# A nanobody against an archaeal PRC-barrel domain

The surface that this nanobody covers on an archaeal PRC-barrel domain-containing protein combines strands, short helices and loops, with exposed hydrophobic side chains lying among charged ones.

Target sequence: MEIRELLDKPVYTLEGDYVGRVIDLVMSGLSISKIIVSYENPHLVPLDINEDKKPLGIPYSWIYGIGDAVILAVFPKFGRES

Starting nanobody: QVQLQESGGGLVQPGGSLRLSCAASGSISRGNVMGWYRQVPGKERELVATISSPSNTQFADSARGRFTISRGNAKNTVYLQMNNLKPEDTAVYYCWSYDLASYEDDTWGQGTQVTVSS

Backbone model:
């Protein structure tokens, strides 16, 4: 799969929560280290954590699978303790 | 700049327990995520557990139910309590730190060996 094929894919958690869309990639050498995902869901990442509404840097190792969408195996929760 | 130092690794029999510690120096932002990865020789590092602000936790499937992750108050210290250890848990365990809005490389500790063998 070419690196450019990741761009514009929607990103979901395994629980089905929409995170955003892939807008860029961060490389470490020849490998992808992070995907850069648009900040579209303040219910997952509250505004007081990301006041400037910056895109999210998500480690590539958190990806469970890639198809028509990127599915994350893990995504951290913020706010009240669970 | 955050710096990470792990401790607590070692040799343990199947069914045993170990507690790993990671001391972070520097400021921790509200968007910071810390946690643990592990690496078996010849394989990629895999996520084990994360902890985010204030103390929300997430676990990979292989760790869920057997491991817990917690945060110490005084030193920005993160603990990984590993119970009911199996030979498959044998790996180098790395403490790791990540900032949600940072696009630079993550911060990694030097690693601590955990070996589960009779």
């Amino acid at each position: 799969m070419e690196i450019r094929e990741l761009l514009d894919k929607p990103v979901y958690t395994l629980e089905g929560d929409y995170v955003g869309r892939v807008i860029d990639l961060v490389m470490s050498g020849l490998s992808i280290s992070k995907i850069i995902v648009s900040y579209e869901n303040p219910h997952l990442v509250p505004l007081d954590i990301n006041e400037d509404k910056k895109p999210l840097g998500i480690p590539y190792s958190w990806i469970y699978g890639i198809g028509d969408a990127v599915i994350l195996a893990v995504f951290p929760k913020f706010g009240r303790e669970s | 700049q955050v710096q990470l130092q792990e401790s607590g690794g070692g040799l343990v029999q199947p069914g045993g327990s170990l507690r790993l510690s990671c001391a972070a120096s520097g400021s921790i932002s509200r968007g910071n995520v810390m946690g643990w990865y592990r690496q078996v020789p010849g394989k990629e590092r895999e996520l084990v557990a994360t902890i985010s602000s204030p103390s929300n936790t997430q676990f990979a499937d292989s760790a869920r139910g057997r491991f817990t992750i917690s945060r110490g108050n005084a030193k920005n210290t993160v603990y990984l309590q590993m119970n009911n250890l199996k030979p498959e848990d044998t790996a180098v365990y790395y403490c790791w730190s990540y900032d949600l809005a940072s696009y630079e490389d993550d911060t990694w500790g030097q690693g601590t060996q955990v070996t589960v063998s009779s």

Residues are numbered sequentially along each chain, not by an antibody convention. The target's strands present K34, I36 and the stretch from P55 to P59 to the binder's CDR3. Beside them, helical S61 and W62 meet the framework. The loop from V74 to G79 faces CDR2, while D48 and I49 lie against CDR1.

All structures and outcomes here are computed, so each verdict on binding is a prediction rather than a measurement. Every candidate is compared with the baseline, the best design up to that point.

## CDR2 and the loop from V74 to G79

The first candidate, T50→I, ranks far better than the starting design. The binder's threonine in CDR2 only grazes target W62 and V74, whereas isoleucine rests against both and reaches P76. Replacing a hydroxyl with a longer hydrocarbon branch probably fills this nonpolar hollow more completely. Binder L100 also gains contact with W62 and P76, although CDR2 loses backbone hydrogen bonds to K77 and G79. I50 enters the baseline.

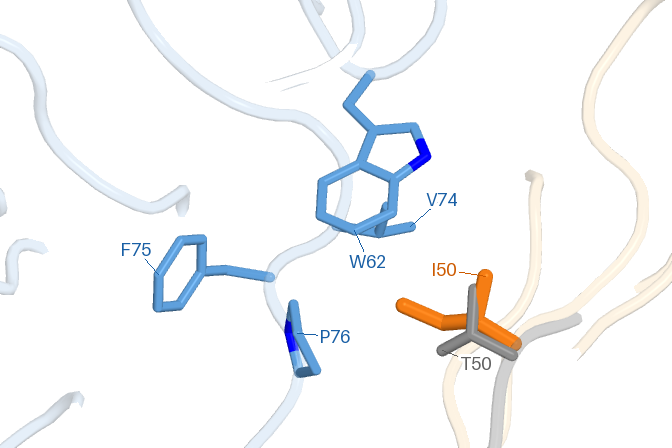
T50→I beside target W62, V74, F75 and P76, with the old side chain gray, the new one orange and the target's residues blue. Dashes in these pictures mark polar contacts in a single prediction; the discussion ignores those that don't recur across predictions.

R30→M + S52→I + F59→L ranks far worse and is discarded. Binder I52 lies against target P76 and F78 but gives up the serine's hydrogen bond to the K77 backbone. In CDR1, M30 touches I49 without the positive charge that could pair with D48, and L59 loses the phenylalanine's faint contact with V74. These modest changes do not clearly explain so large a drop.

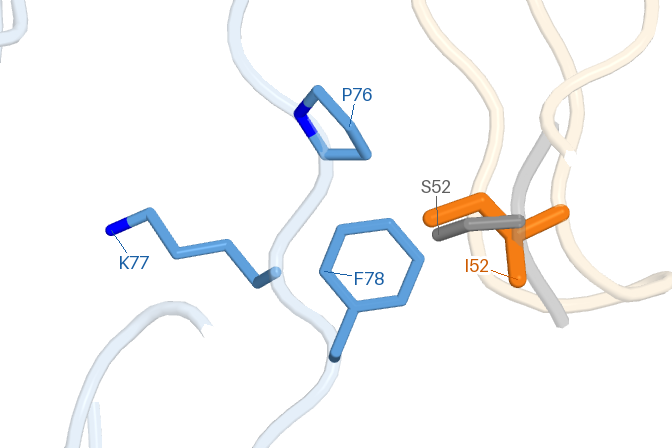
S52→I with target P76, K77 and F78.

With N56→D + S102→N + D106→E, the design ranks better. Binder D56 keeps the contact with target K77 and adds a hydrogen bond to its backbone, placing a negative charge near a lysine. In CDR3, N102 brushes K54, and E106 preserves the salt bridge to K34. The new hydrogen bond may help, but no substitution is isolated. All three are carried forward.

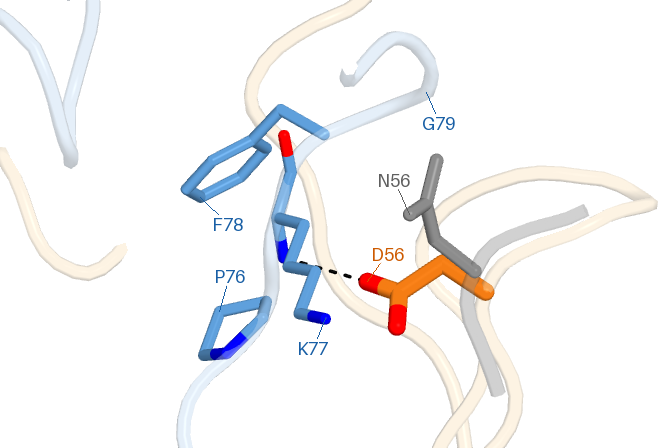
N56→D with target P76, K77, F78 and G79.

## The center of the interface and its CDR1 edge

L100→F + Y103→D, both in CDR3, ranks far worse. The binder's L100 sits among target L56, P76 and F78 and makes a backbone-to-backbone hydrogen bond with G57. Phenylalanine adds W62 and F75 as neighbors but loses that bond. D103 forms a salt bridge with K54, abandoning the tyrosine's seat on V26, K34 and I36. The new contacts apparently cannot repay the losses, and the baseline stands.

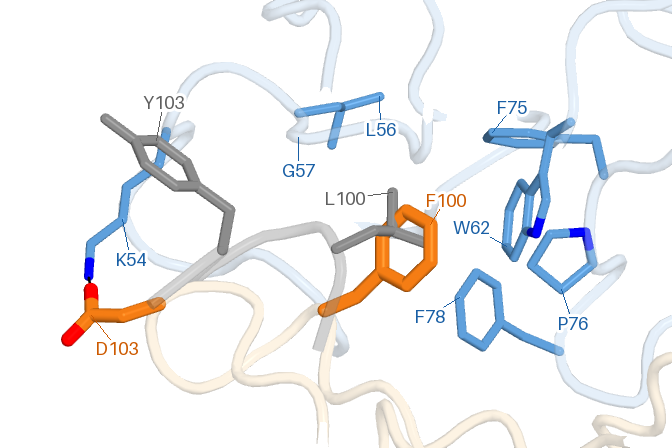
L100→F + Y103→D with target K54, L56, G57, W62, F75, P76 and F78.

G31→M leaves the ranking about the same. Where the binder's glycine in CDR1 hardly reaches target I49 and F78, methionine extends across both, along with V45 and N50. Meanwhile binder L100 trades P76 for F75. The extra contact brings no clear benefit here, and the substitution is not retained.

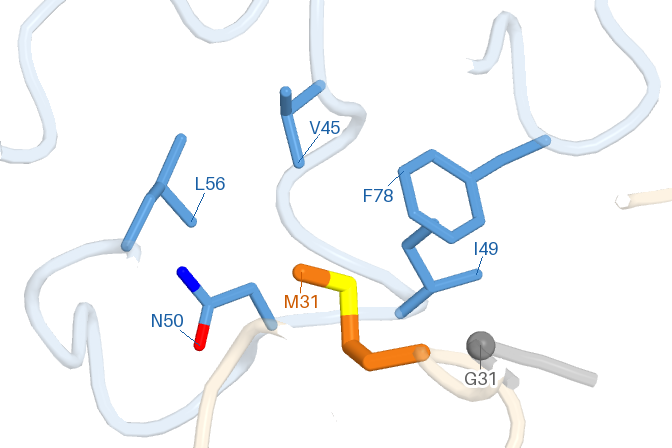
G31→M with target V45, I49, N50, L56 and F78.

## The hollow beside W62

The reversion I50→T ranks worse. The binder's hold on target W62 and V74 fades to a light touch again, which supports the inference that this hollow favors a substantial nonpolar side chain. The baseline keeps isoleucine.

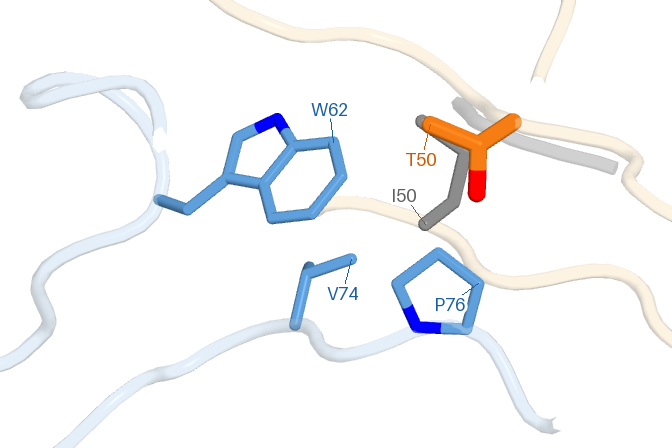
I50→T with target W62, V74 and P76.

The candidate I50→D + S53→N also ranks worse. Binder D50 makes hydrogen bonds to target S61 and W62 in place of the hydrophobic contacts, while N53 loses the serine's hold on G79. Binder V33 slips away from P76 and F78 as well. Stripping water from a carboxylate is costly and may outweigh its new bonds, though either substitution could contribute. Neither is kept.

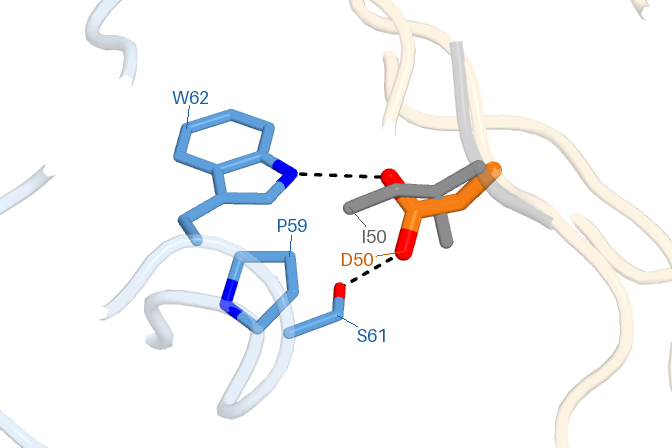
I50→D with target P59, S61 and W62, the old binder laid onto the new pose.

## CDR3 along the strands

Y98→L + Y103→G ranks worse than the baseline. The binder's Y98 lies across target K34, G57 and P59 and donates a hydrogen bond to the G57 backbone. Leucine touches P59 and W62 but cannot make that bond. G103 offers K34 a backbone hydrogen bond, yet has no side chain to cover V26 and I36. Removing both rings probably leaves the strands too bare, and the tyrosines stay.

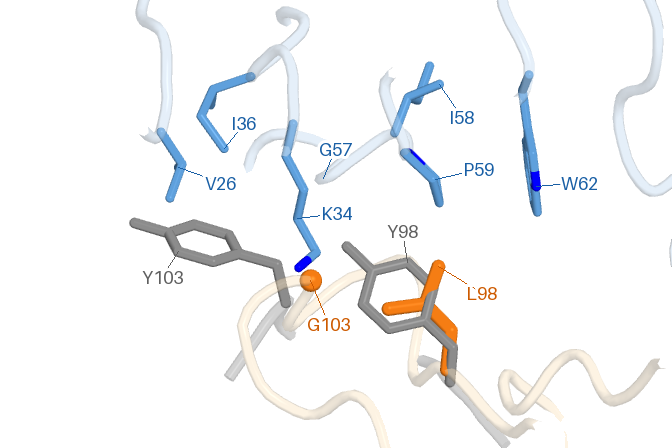
Y98→L + Y103→G with target V26, K34, I36, G57, I58, P59 and W62.

For I50→T + Y103→K, the result is a far worse ranking. Binder T50 just skims target W62, and K103 finds no stable partner. Since the drop exceeds that of I50→T alone, the lysine seems to carry its own penalty. It vacates a largely nonpolar patch and brings positive charge near target K34. The candidate is dropped.

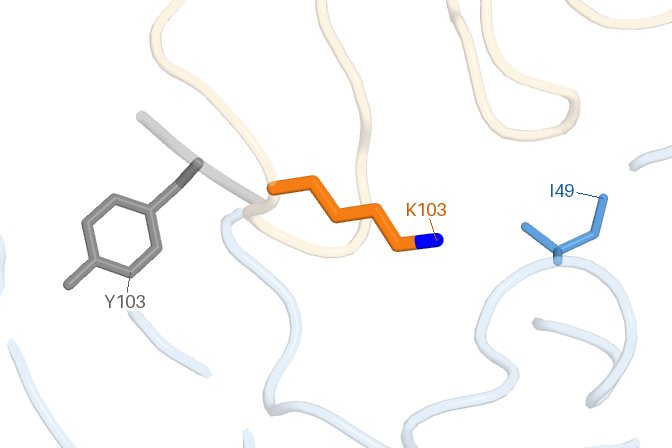
Y103→K with target I49, the old binder laid onto the new pose.

On its own, L100→Y ranks worse. The binder's tyrosine keeps the backbone bond to target G57 and the leucine's neighbors, adding V45, W62 and F75. Elsewhere, however, binder V33 loses W62, W96 loses P59 and Y103 loses V26. A ring at this central position may be bulky enough to push the surrounding residues off the target, so that touching more does not mean fitting better. Leucine remains.

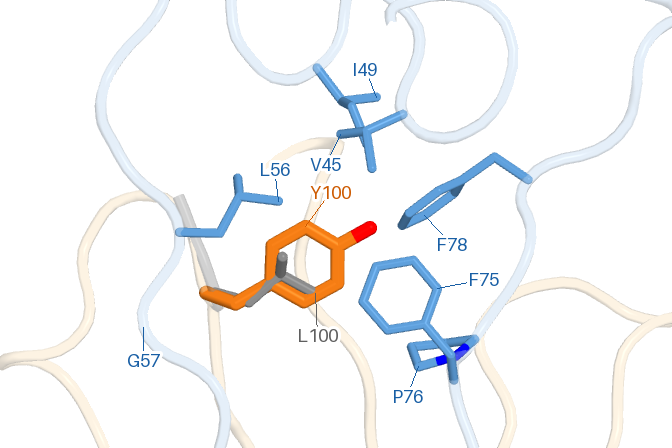
L100→Y with target V45, I49, L56, G57, F75, P76 and F78.

## Around P76 and F78

G31→P + V33→I makes little difference to the ranking. In the binder's CDR1, proline settles against target I49, while I33 keeps P76 but loses the valine's contacts with W62 and F78. Binder R30 loses its salt bridge to D48, and L100 picks up I58 and F75. Gains and losses appear to balance, and the baseline is unchanged.

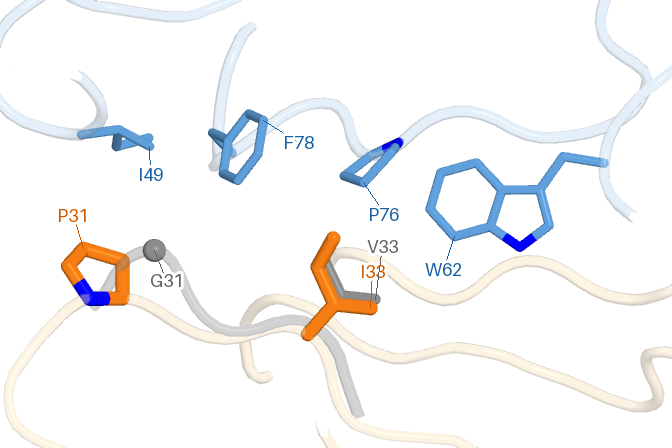
G31→P + V33→I with target I49, W62, P76 and F78.

V33→Y + D56→F + Q58→F ranks worse. Binder Y33 retains the valine's neighbors and adds a hydrogen bond to the backbone of target P76. The phenylalanines spread along the loop from V74 to G79 but forfeit hydrogen bonds to the K77 and F75 backbone. Binder Y37 also lets go of S61, and I50 of V74. The added rings may crowd the interface, and none is adopted.

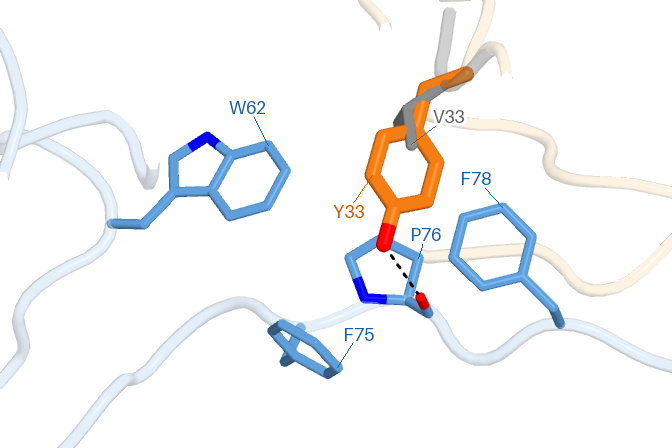
V33→Y with target W62, F75, P76 and F78.

## The rim of the interface

A worse ranking follows D56→V + Y103→W. Binder V56 still touches target K77 but has neither the charge nor the hydrogen bond of aspartate. W103 keeps I36 and shifts toward L56 and G57, leaving V26 and K34. Either the lost polar contact or the displaced ring could be responsible, and both are set aside.

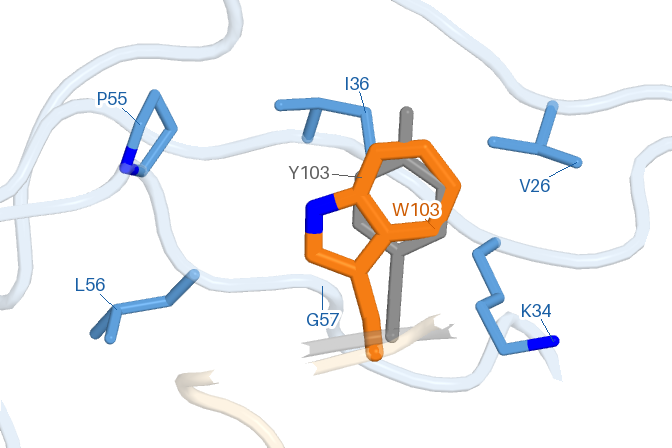
Y103→W with target V26, K34, I36, P55, L56 and G57.

R30→S + G31→M + Q58→N ranks about level with the baseline and is not kept. Binder S30 exchanges the salt bridge with target D48 for a hydrogen bond to the I49 backbone, and M31 covers V45, I49 and F78. The shorter N58 still touches V74 but no longer bonds to the F75 backbone. Neither lost polar contact seems essential in this combination.

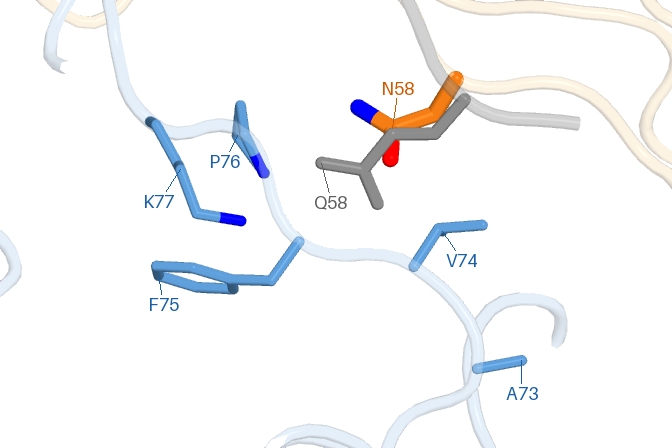
Q58→N with target A73, V74, F75, P76 and K77.

The ranking is also essentially unchanged by S52→W + Y98→L + Y103→M. Binder W52 gives up a hydrogen bond to the backbone of target F78 and spans I49 and F78. L98 holds K34 and P59, while M103 lies over K34, I36 and G57. Methionine may preserve cover that glycine could not when paired with L98, or the tryptophan may offset a loss. The baseline stays.

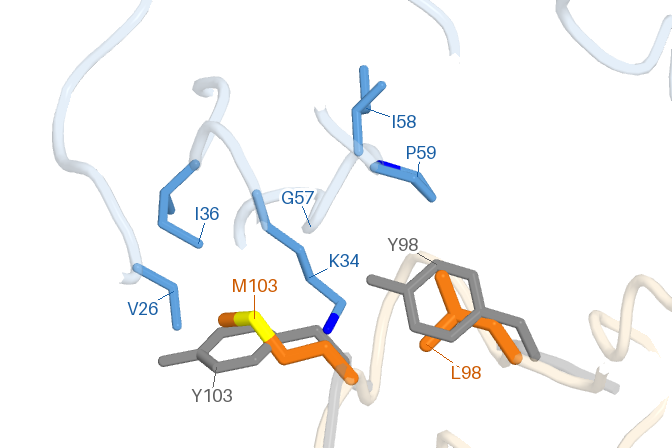
Y98→L + Y103→M with target V26, K34, I36, G57, I58 and P59.

## CDR loops around I49 and F78

R30→I + Y98→K + L100→Q ranks far worse and is rejected. The complex cannot be modelled reliably, so the new contacts are unknown. In the baseline, these binder positions supply the salt bridge to target D48, the ring over P59 and the leucine among L56, P76 and F78. Putting charged and polar groups at the two CDR3 sites plausibly disrupts the center of the interface.

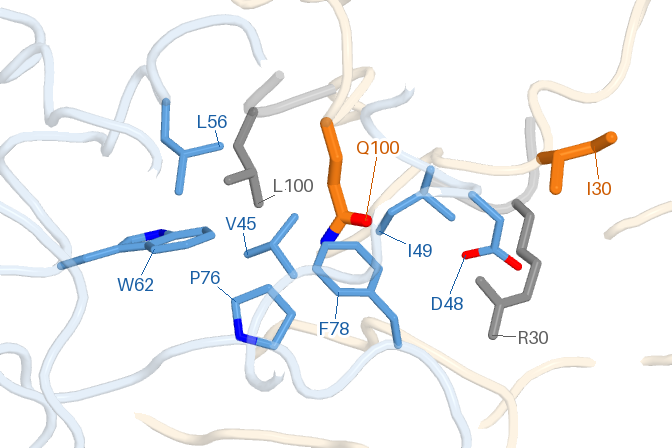
R30→I and L100→Q with target V45, D48, I49, L56, W62, P76 and F78, the variant laid onto the baseline's pose.

G31→M + S52→L ranks better and becomes the baseline. Binder M31 covers target V45, I49 and F78, while L52 trades the serine's hydrogen bond for nonpolar contact with P76 and F78. Binder V33 withdraws from those two residues, and I50 reaches P76. Because G31→M alone made no clear difference, the gain probably depends on leucine, by itself or together with methionine around F78.

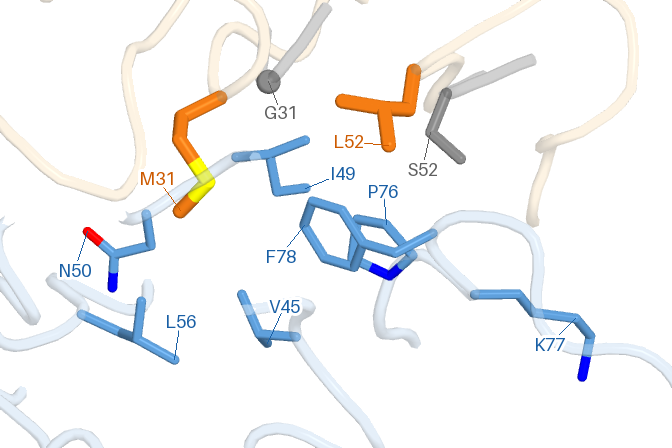
G31→M + S52→L with target V45, I49, N50, L56, P76, K77 and F78.

## What the target asks of a binder

The best design carries G31→M, T50→I, S52→L, N56→D, S102→N and D106→E. It ranks far better than the start, and its interface is predicted with confidence.

Final nanobody: QVQLQESGGGLVQPGGSLRLSCAASGSISRMNVMGWYRQVPGKERELVAIILSPSDTQFADSARGRFTISRGNAKNTVYLQMNNLKPEDTAVYYCWSYDLANYEDETWGQGTQVTVSS

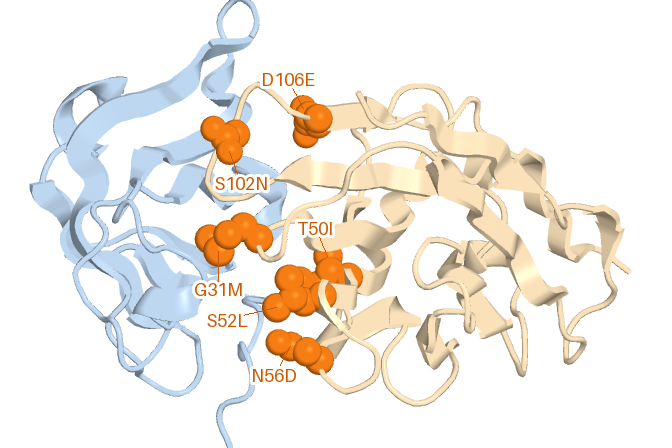
The whole final complex, with the target pale blue, the binder pale orange and the side chains that differ from the start as orange spheres.

The predictions favor aliphatic side chains over the target's W62, V74, P76 and F78. The clearest case is isoleucine at binder position 50, followed by leucine at 100, which also bonds through its backbone to target G57. Leucine at 52 with methionine at 31 extends this cover toward I49, although hydrophobicity at 52 does not guarantee a gain.

On the target's strands, the predictions favor keeping binder Y98 and Y103 over V26, K34, I36 and P59, with leucine and methionine tolerated in one combination. Around this core, the best design places D56 by target K77, E106 against K34 and Y37 against S61 and W62, though their separate contributions are untested. Binder positions 30 and 58 appear more forgiving.

The choices to avoid, by these predictions, are polar residues at binder position 50, aromatic rings at 100, and charge or a missing side chain at 103. Added bulk and new polar bonds are unlikely to pay when they displace well-fitted nonpolar contacts.